The target is a putative RNA polymerase II subunit B1 CTD phosphatase, the RPAP2 homolog from the melanogaster group, and the sequence used may be one domain of it. Enzymes of this family remove phosphates from the tail of RNA polymerase II.

Target sequence: MTTEKGEQLRQQLIAAVVKKRAAIARAHEIVVRLLEPGIPEPEFLSLLCEIGPPNYSDIVDEREINKLCGYPLCSTVLENVPKQKYSISASKNKVYDITERKKFCSGYCFKASEYIKSQVPTSPLWLRDRETRPSFQLLPRNT

The site is mostly helical. One stretch runs from R21 through I24, A25, H28, E29, V31, V32 and R33 to L35, with E36 in the loop just after it. A second contributes D58, E62, R63, I65 and N66, and K83 lies in another loop. It is a mixed surface: greasy patches from the isoleucines, valines and leucine, set among acids and bases.

The binder is a nanobody of 113 residues, numbered sequentially along the chain.

Starting design: DVQLQASGGGSVQAGGSLRLSCVASQNLLDFYYMGWYRQVPGSQRERVALIAGSYISYAGSVEGRFTISRDNAKNSIYLQMNNLKPEDSAVYYCRAWAEGSYWGQGTQVTVSS

This is the structural model for those sequences.
Amino acid sequence: MTTEKGEQLRQQLIAAVVKKRAAIARAHEIVVRLLEPGIPEPEFLSLLCEIGPPNYSDIVDEREINKLCGYPLCSTVLENVPKQKYSISASKNKVYDITERKKFCSGYCFKASEYIKSQVPTSPLWLRDRETRPSFQLLPRNT
Amino acid sequence: DVQLQASGGGSVQAGGSLRLSCVASQNLLDFYYMGWYRQVPGSQRERVALIAGSYISYAGSVEGRFTISRDNAKNSIYLQMNNLKPEDSAVYYCRAWAEGSYWGQGTQVTVSS
Repeated sequence: MTTEKGEQLRQQLIAAVVKKRAAIARAHEIVVRLLEPGIPEPEFLSLLCEIGPPNYSDIVDEREINKLCGYPLCSTVLENVPKQKYSISASKNKVYDITERKKFCSGYCFKASEYIKSQVPTSPLWLRDRETRPSFQLLPRNT
Repeated sequence: DVQLQASGGGSVQAGGSLRLSCVASQNLLDFYYMGWYRQVPGSQRERVALIAGSYISYAGSVEGRFTISRDNAKNSIYLQMNNLKPEDSAVYYCRAWAEGSYWGQGTQVTVSS
């Protein structure tokens, strides 16, 4: 049963593996590109269709490592980043989980980042060449 | 199971140079990105340099002084560190990413004034 049909199937499987690896590699190139401050807004929006939510999270986390605000369109350096994941308010007698908020310079950048992350497609990266490109919306600055 | 072995650390005087090496247990083409990080005791680990395909990123503090490179034939990535400063003193770690993140053992770099 090693036939020309069997060889055609093997070639199709190899092509699929190559396509998948290329799409994942491209997404990681975009992660590294978005670690730099000062990316133009049109370029940022053009790259979002080539990444998934885990890649977006990697961008935010990798920016925090070098004390840069997690929102890719922001160039603000983070000062005195807390190492703890909880904050205690004695006046309000409450404990707050600040794990994600501490990665951003401001409440606006945190909200703006979550807003755009929610729009990043969740479909497999290697299947997106046939999908309609989303119209990404940025959070308005006057909030 | 991926193993990364970092080496090439040592002591130098300010203005000197060192070249760090990181040897992977498998083909570098299996990794999507690789890089160097450093850590001073009591501080968070800091990213120094990353390479992903054609893209390279450096921390601002090392730009123009450090160069990341790779040699696929030797399954190795390198960090050439020139014009070293005392603030470059740290334990340096290599990292590679594929289906997960892999870290090498650290190599100590000490720069004296």

In its modelled complex, binder Y32 and Y33 (CDR1) lay against target H28, with Y32 also reaching I24 and A25. Binder L50, A52 and Y55 (CDR2) covered target V32, and Y55 also hydrogen-bonded to R26. Framework R47 and CDR3 R95 both formed salt bridges with target E62, and W97 (CDR3) packed on H28.

Structures and binding outcomes alike were computed here; nothing was measured. Each trial was compared with the working design, which changed only when a variant was predicted to be better.

## Trial 1: S57→Y

Introduced into the binder, S57→Y gave a predicted affinity that was conserved, and the working design stayed as it was. S57, in CDR2, only grazed target V32, L35 and E36. The tyrosine packed on E36, and binder Q44 picked up a contact with target K67. The added contact surface apparently brought no net gain.

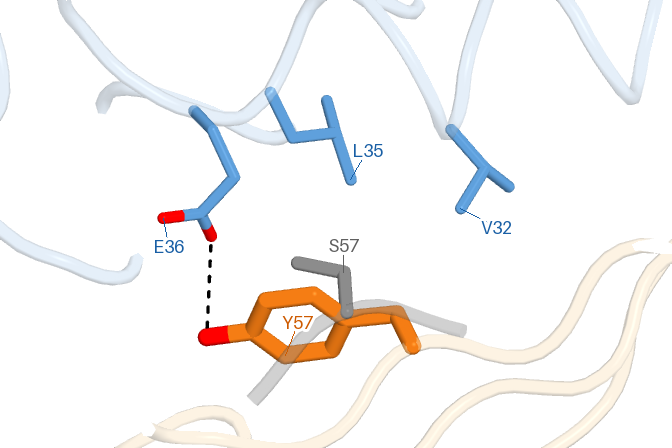
S57→Y near target V32, L35 and E36, with the old side chain gray, the new one orange and the target's residues blue. Here and below, any dashes link polar atoms that lie close in one sampled model; a bond that most other predictions lack is treated as absent in the text.

## Trial 2: Y33→F/G53→N/Y55→N

Against the target, Y33→F/G53→N/Y55→N made for a much worse binder by prediction, and it was not carried forward. In the working design Y33 packed on target H28, G53 sat lightly by E29, and Y55 covered E29, V32 and R33 while hydrogen-bonding to R26. The variant could not be placed reliably, so there were no new contacts to compare. Asparagine is smaller and less greasy than tyrosine, which may have hurt at 55, but the three swaps came together and none can be singled out.

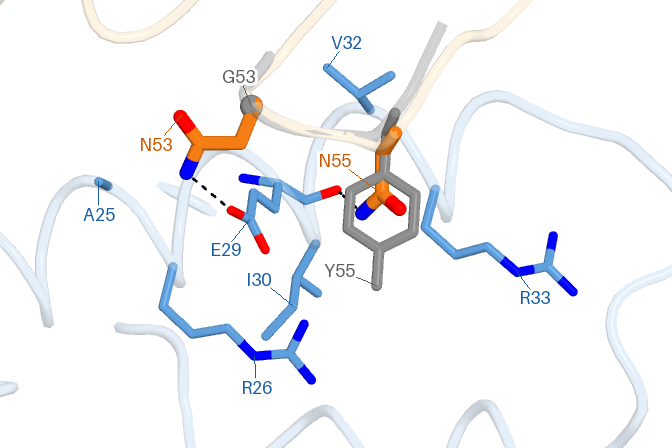
Y55→N and G53→N near target A25, R26, E29, I30, V32 and R33.

## Trial 3: G53→L

The G53→L variant was scored against the working design, and its predicted binding was judged equivalent; the working design was kept. L53 packed on target E29 and hydrogen-bonded to it through its own backbone, while neighboring S54 also gained hydrogen bonds to E29. In exchange, binder A52 lost its packing on V32 and W97 lost its packing on H28. Gains and losses may simply have balanced.

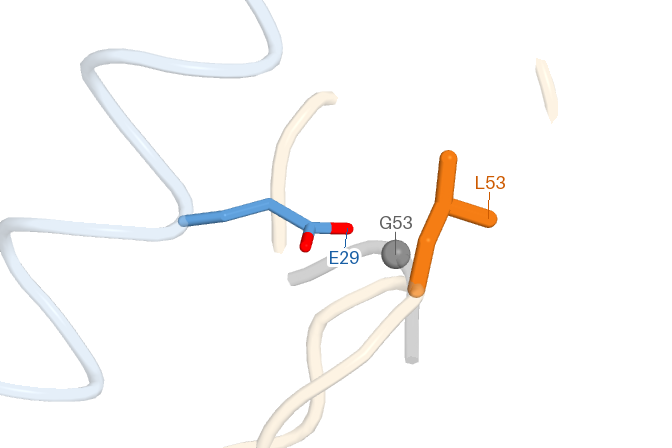
G53→L beside target E29.

## Trial 4: Y33→D

With Y33→D, the predicted affinity of the binder for the target fell sharply, and the swap was dropped. Y33 had packed its ring on target H28. No reliable placement of the variant emerged, so its contacts are unknown. A likely reason is charge: aspartate brings a negative side chain to a region where the target already shows E29, D58 and E62.

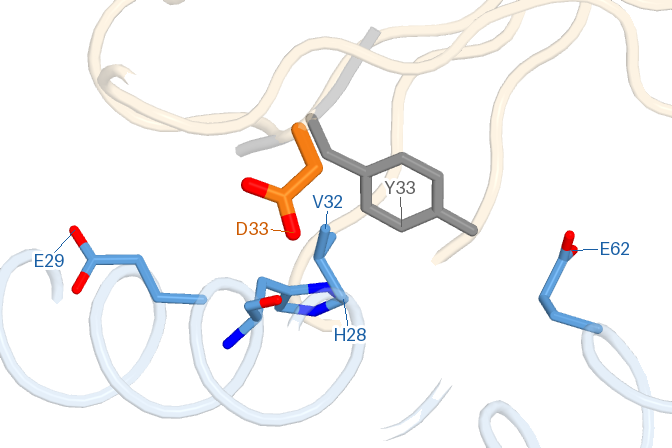
Y33→D near target H28, E29, V32 and E62.

## Trial 5: Y32→L

Introducing Y32→L into the binder decreased its predicted affinity for the target, and the working design stood. Y32, in CDR1, packed on target I24, A25 and H28. Leucine is greasy too, but smaller and without a ring, so the loss of aromatic surface is the probable cause. The model gave no dependable pose to check this against.

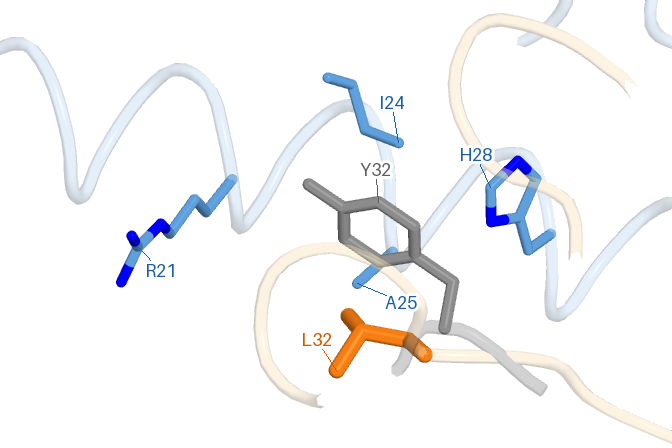
Y32→L near target R21, I24, A25 and H28.

## Trial 6: Y55→T

The predicted effect of Y55→T on binding was positive, and T55 entered the working design. The tyrosine had packed on target E29, V32 and R33 and hydrogen-bonded to R26. Threonine kept all three packing contacts and gave up the hydrogen bond. On contacts alone this looks like a loss, so they do not explain the gain.

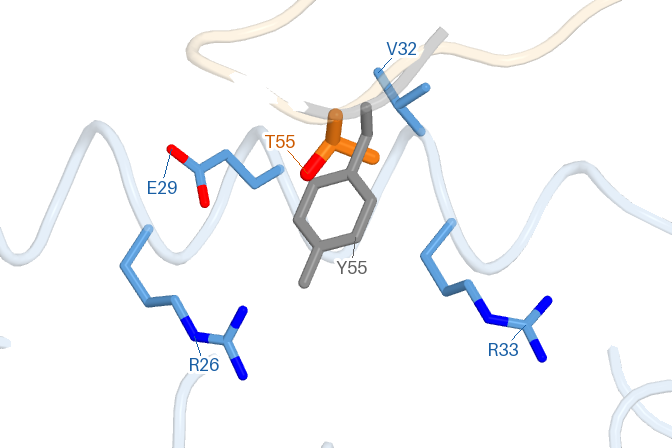
Y55→T near target R26, E29, V32 and R33.

## Trial 7: L50→Y

Introduced into the binder, L50→Y gave an affinity predicted to be badly compromised, and leucine was retained. L50, in CDR2, packed on target V32, a match of two greasy side chains. Tyrosine is larger and carries a polar hydroxyl, and perhaps the space beside V32 did not suit it. With no trustworthy pose for the variant, that remains an inference.

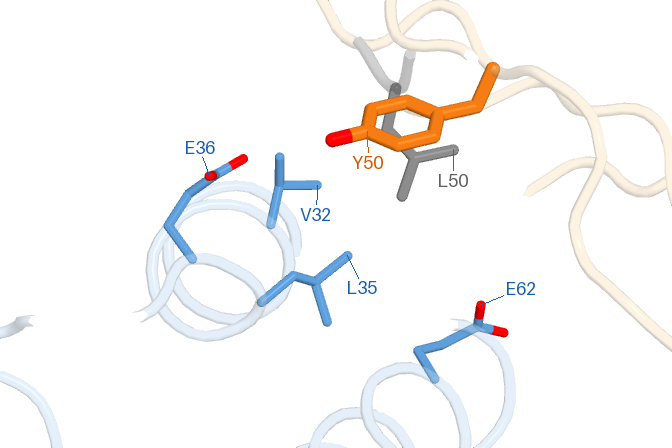
L50→Y near target V32, L35, E36 and E62.

## Trial 8: S57→R

Against the target, S57→R made for a far worse binder in the predictions, and S57 stayed. In this working design S57 hydrogen-bonded to target E36. Arginine replaced that with a salt bridge to E36, and binder W97 gained a hydrogen bond to D58. Elsewhere, R47 lost its packing on L35, and A52 its packing on E29 and V32. The new salt bridge may have come at the expense of this neighboring packing, though the contacts hardly account for so large a drop.

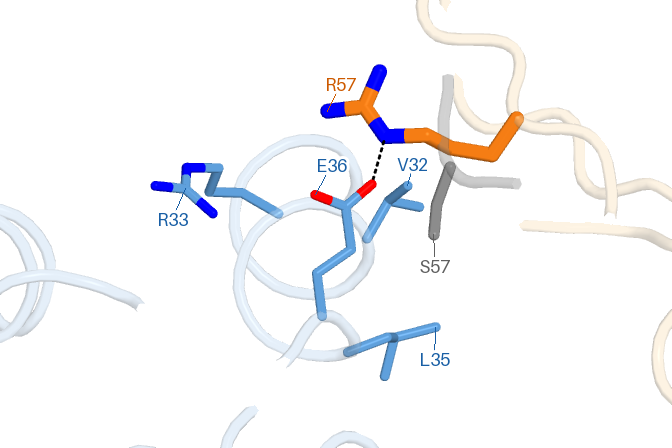
S57→R near target V32, R33, L35 and E36.

## Trial 9: L50→R/G53→F/Y58→W

The L50→R/G53→F/Y58→W variant was scored against the working design, and its predicted binding was judged much worse; nothing was carried forward. L50 packed on target V32, while G53 and Y58 made only light contact with E29 and E36. The variant had no reliable pose. Placing a charged arginine where leucine met a valine is a plausible source of trouble, but the three swaps were not separated.

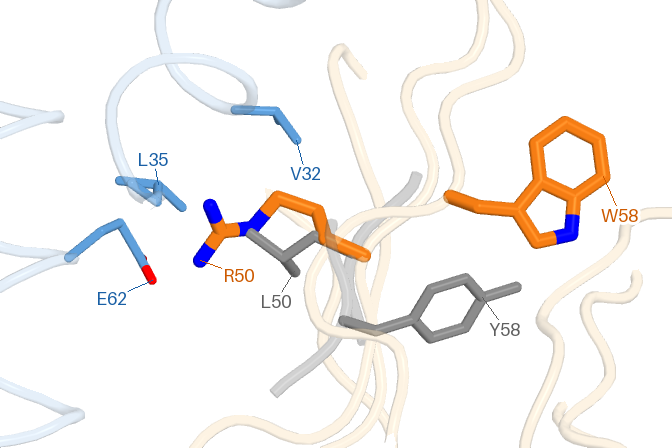
L50→R and Y58→W near target V32, L35 and E62, with the variant laid onto the earlier design's pose.

## Trial 10: Y32→L

With Y32→L, now made alongside T55, the predicted affinity of the binder for the target fell by a wide margin, and Y32 was kept. The tyrosine packed on target I24 and H28 in this background. As before, leucine offered greasy surface but no ring, and the variant could not be placed with confidence. The result again suggests that the aromatic side chain mattered here.

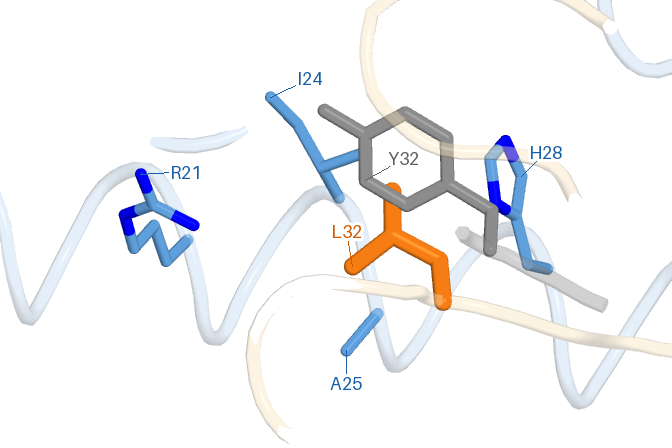
Y32→L, in the design carrying T55, near target R21, I24, A25 and H28.

## Trial 11: T55→R/R95→H/E99→D

Introducing T55→R/R95→H/E99→D into the binder increased its predicted affinity for the target, and all three swaps joined the working design. R55 kept the packing on target E29, V32 and R33, although its charge sat close to the like charge of R33. H95 gave up the salt bridge that R95 had made with E62, and position 99 had no steady contact before or after. Binder Y37 also lost its packing on I65. The attraction of R55 to acidic E29 may have helped, but the credit cannot be divided among the three.

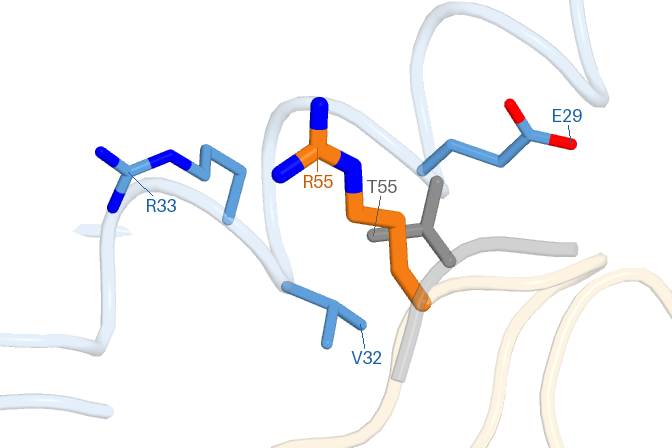
T55→R near target E29, V32 and R33.

## Trial 12: Y33→L/R55→T/G100→P

The predicted effect of Y33→L/R55→T/G100→P on binding was neutral, so the working design was unchanged. L33 packed on target H28 and V32, where Y33 had touched only H28. T55 held E29 and V32 but let go of R33, and position 100 touched nothing steadily in either form. Binder Y32 shifted from I24 and H28 to E29, and L29 lost its backbone hydrogen bond to R21. These exchanges may have offset one another.

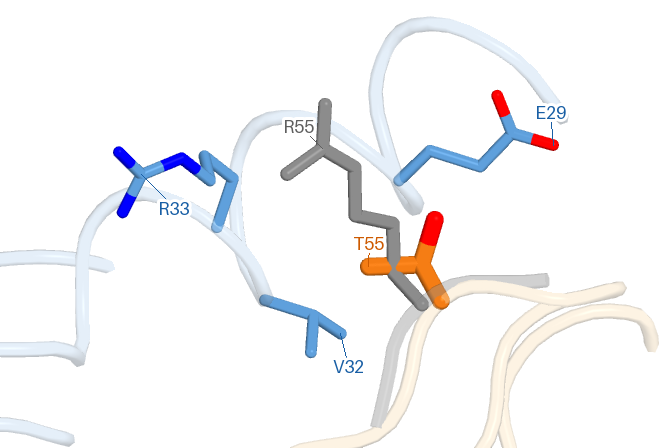
R55→T near target E29, V32 and R33.

## Trial 13: Y32→D

Introduced into the binder, Y32→D gave a predicted affinity that was severely compromised, and the swap was rejected. Y32 packed on target R21, I24, A25 and H28. Aspartate is small, charged and has no ring, so it could hardly replace that broad aromatic contact with greasy I24 and A25. The variant's own pose was too uncertain to read.

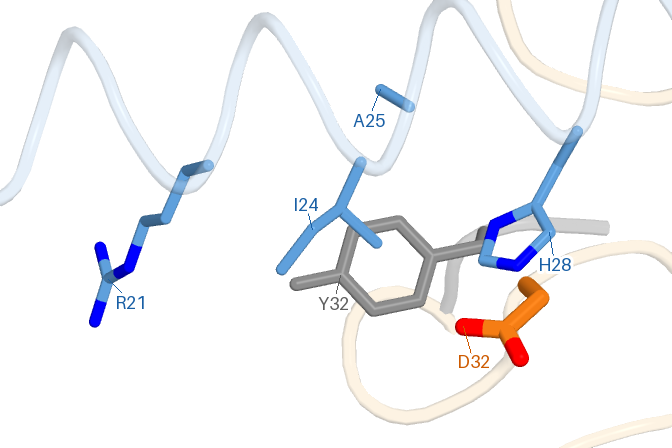
Y32→D near target R21, I24, A25 and H28.

## Trial 14: F31→I/I56→T/D99→E

Against the target, F31→I/I56→T/D99→E made for a much worse binder by prediction, and it was set aside. Positions 31 and 99 had no steady target contact before or after, and position 56 only brushed V32 and E36 in both forms. Binder D30 even gained a salt bridge with target R21, while L29 lost its backbone hydrogen bond there. The contacts do not explain so large a fall, and the trial does not show which swap caused it.

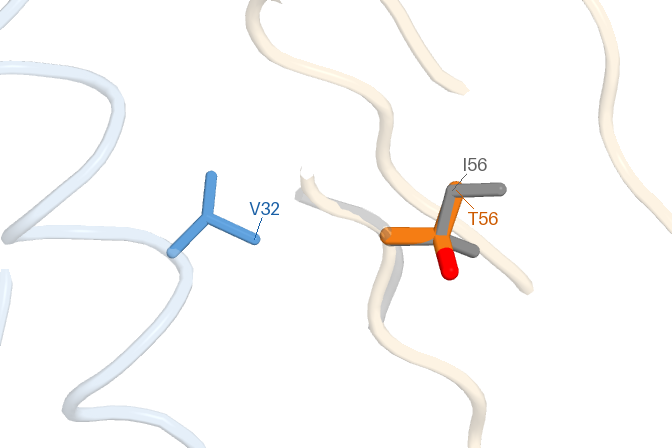
I56→T beside target V32.

## Trial 15: Y33→R

The Y33→R variant was scored against the working design, and its predicted binding was judged better; R33 was carried forward. Y33 had packed on target H28. The arginine hydrogen-bonded to H28 and formed a salt bridge with D58, while binder A52 moved its packing from V32 to H28. A positive side chain facing the target's acids is the likely reason, the reverse of the charge that aspartate had brought to this position.

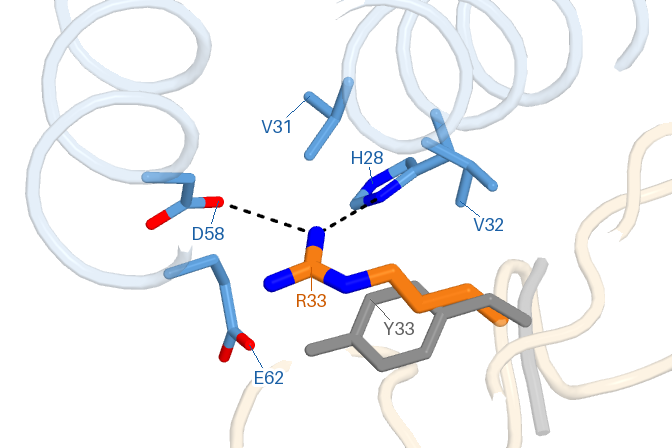
Y33→R near target H28, V31, V32, D58 and E62.

## Trial 16: Y32→G/R55→I/S57→M

With Y32→G/R55→I/S57→M, the predicted affinity of the binder for the target fell, and the working design was kept. G32 barely met H28, where Y32 had packed on I24, A25 and H28. I55 held E29 and V32 but not R33, and M57 exchanged a hydrogen bond to E36 for packing on V32 and L35. Binder F31 moved onto R21 and I24, partly filling the gap. Losing the ring at 32 probably contributed, but the swaps were not tested apart.

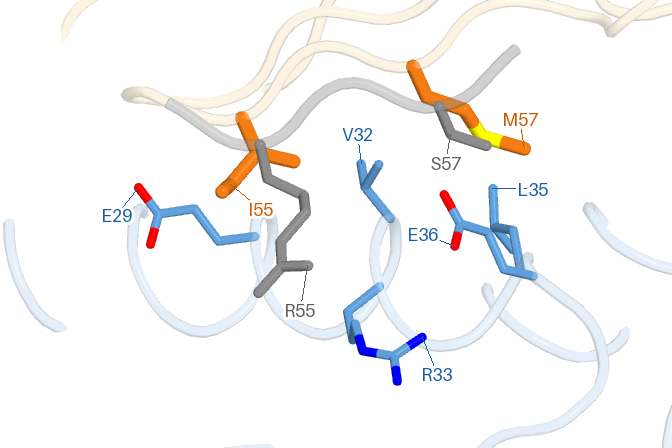
R55→I and S57→M near target E29, V32, R33, L35 and E36.

## Trial 17: I56→T

Introducing I56→T into the binder left its predicted affinity for the target unchanged, and I56 was retained. Both side chains only skimmed target V32. Binder R33 gained packing on V31 and V32, and L29 lost its backbone hydrogen bond to R21. A position with so little contact would be expected to tolerate a change from greasy to polar.

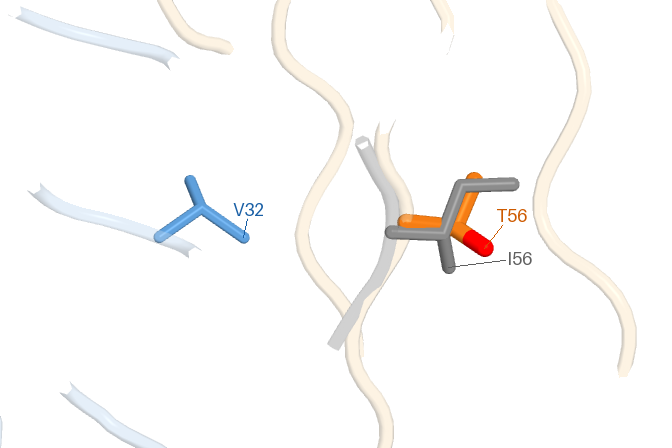
I56→T beside target V32.

## The resulting design

The best design overall was the one reached in trial 15, carrying Y33→R/Y55→R/R95→H/E99→D relative to the start. It was predicted to bind far better than the starting design, with a confidently modelled interface.

Final design: DVQLQASGGGSVQAGGSLRLSCVASQNLLDFYRMGWYRQVPGSQRERVALIAGSRISYAGSVEGRFTISRDNAKNSIYLQMNNLKPEDSAVYYCHAWADGSYWGQGTQVTVSS

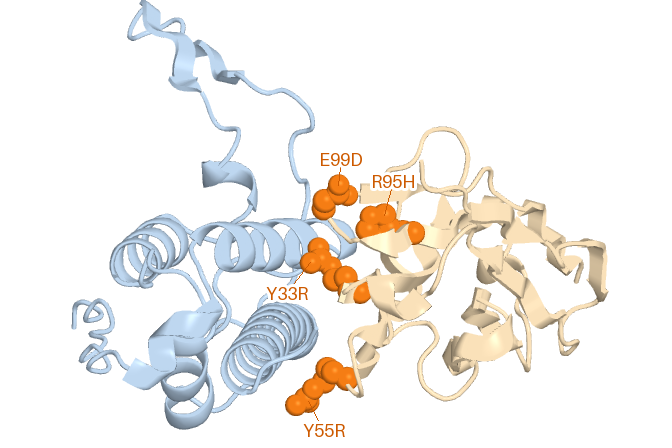
The whole final complex, target pale blue and binder pale orange, with the side chains that differ from the start as orange spheres.

## What this target wants from a binder

The predictions favor a large aromatic side chain at binder position 32, against target I24, A25 and H28. Leucine failed there twice and aspartate once, and glycine was part of a losing combination. At 50 they favor leucine against V32: tyrosine lost heavily alone, and arginine lost in company.

Position 33 favors a positive charge that can reach D58 and H28. Arginine improved on tyrosine, while aspartate was strongly disfavored. Leucine held level only as part of a combination.

Position 55 should keep its packing on E29 and V32. Threonine beat tyrosine on its own; arginine arrived with two other swaps, so its advantage over threonine is unproven. At 57, small serine, bonded to E36, is a sound choice. Tyrosine was tolerated in the starting design, but arginine was costly despite its salt bridge, a warning against judging a swap by one new contact.

Framework R47, with its salt bridge to E62, and W97, on H28, recur in the starting and final interfaces and seem worth keeping, though neither was varied. The salt bridge from R95 to E62 proved dispensable in the combination that removed it.

Positions 53 and 56 look permissive to single swaps: leucine at 53 and threonine at 56 were both neutral. Since I56→T alone did no harm in the later design, suspicion for the loss in trial 14 falls on F31→I, D99→E or the combination. Residues without direct target contact therefore still deserve caution.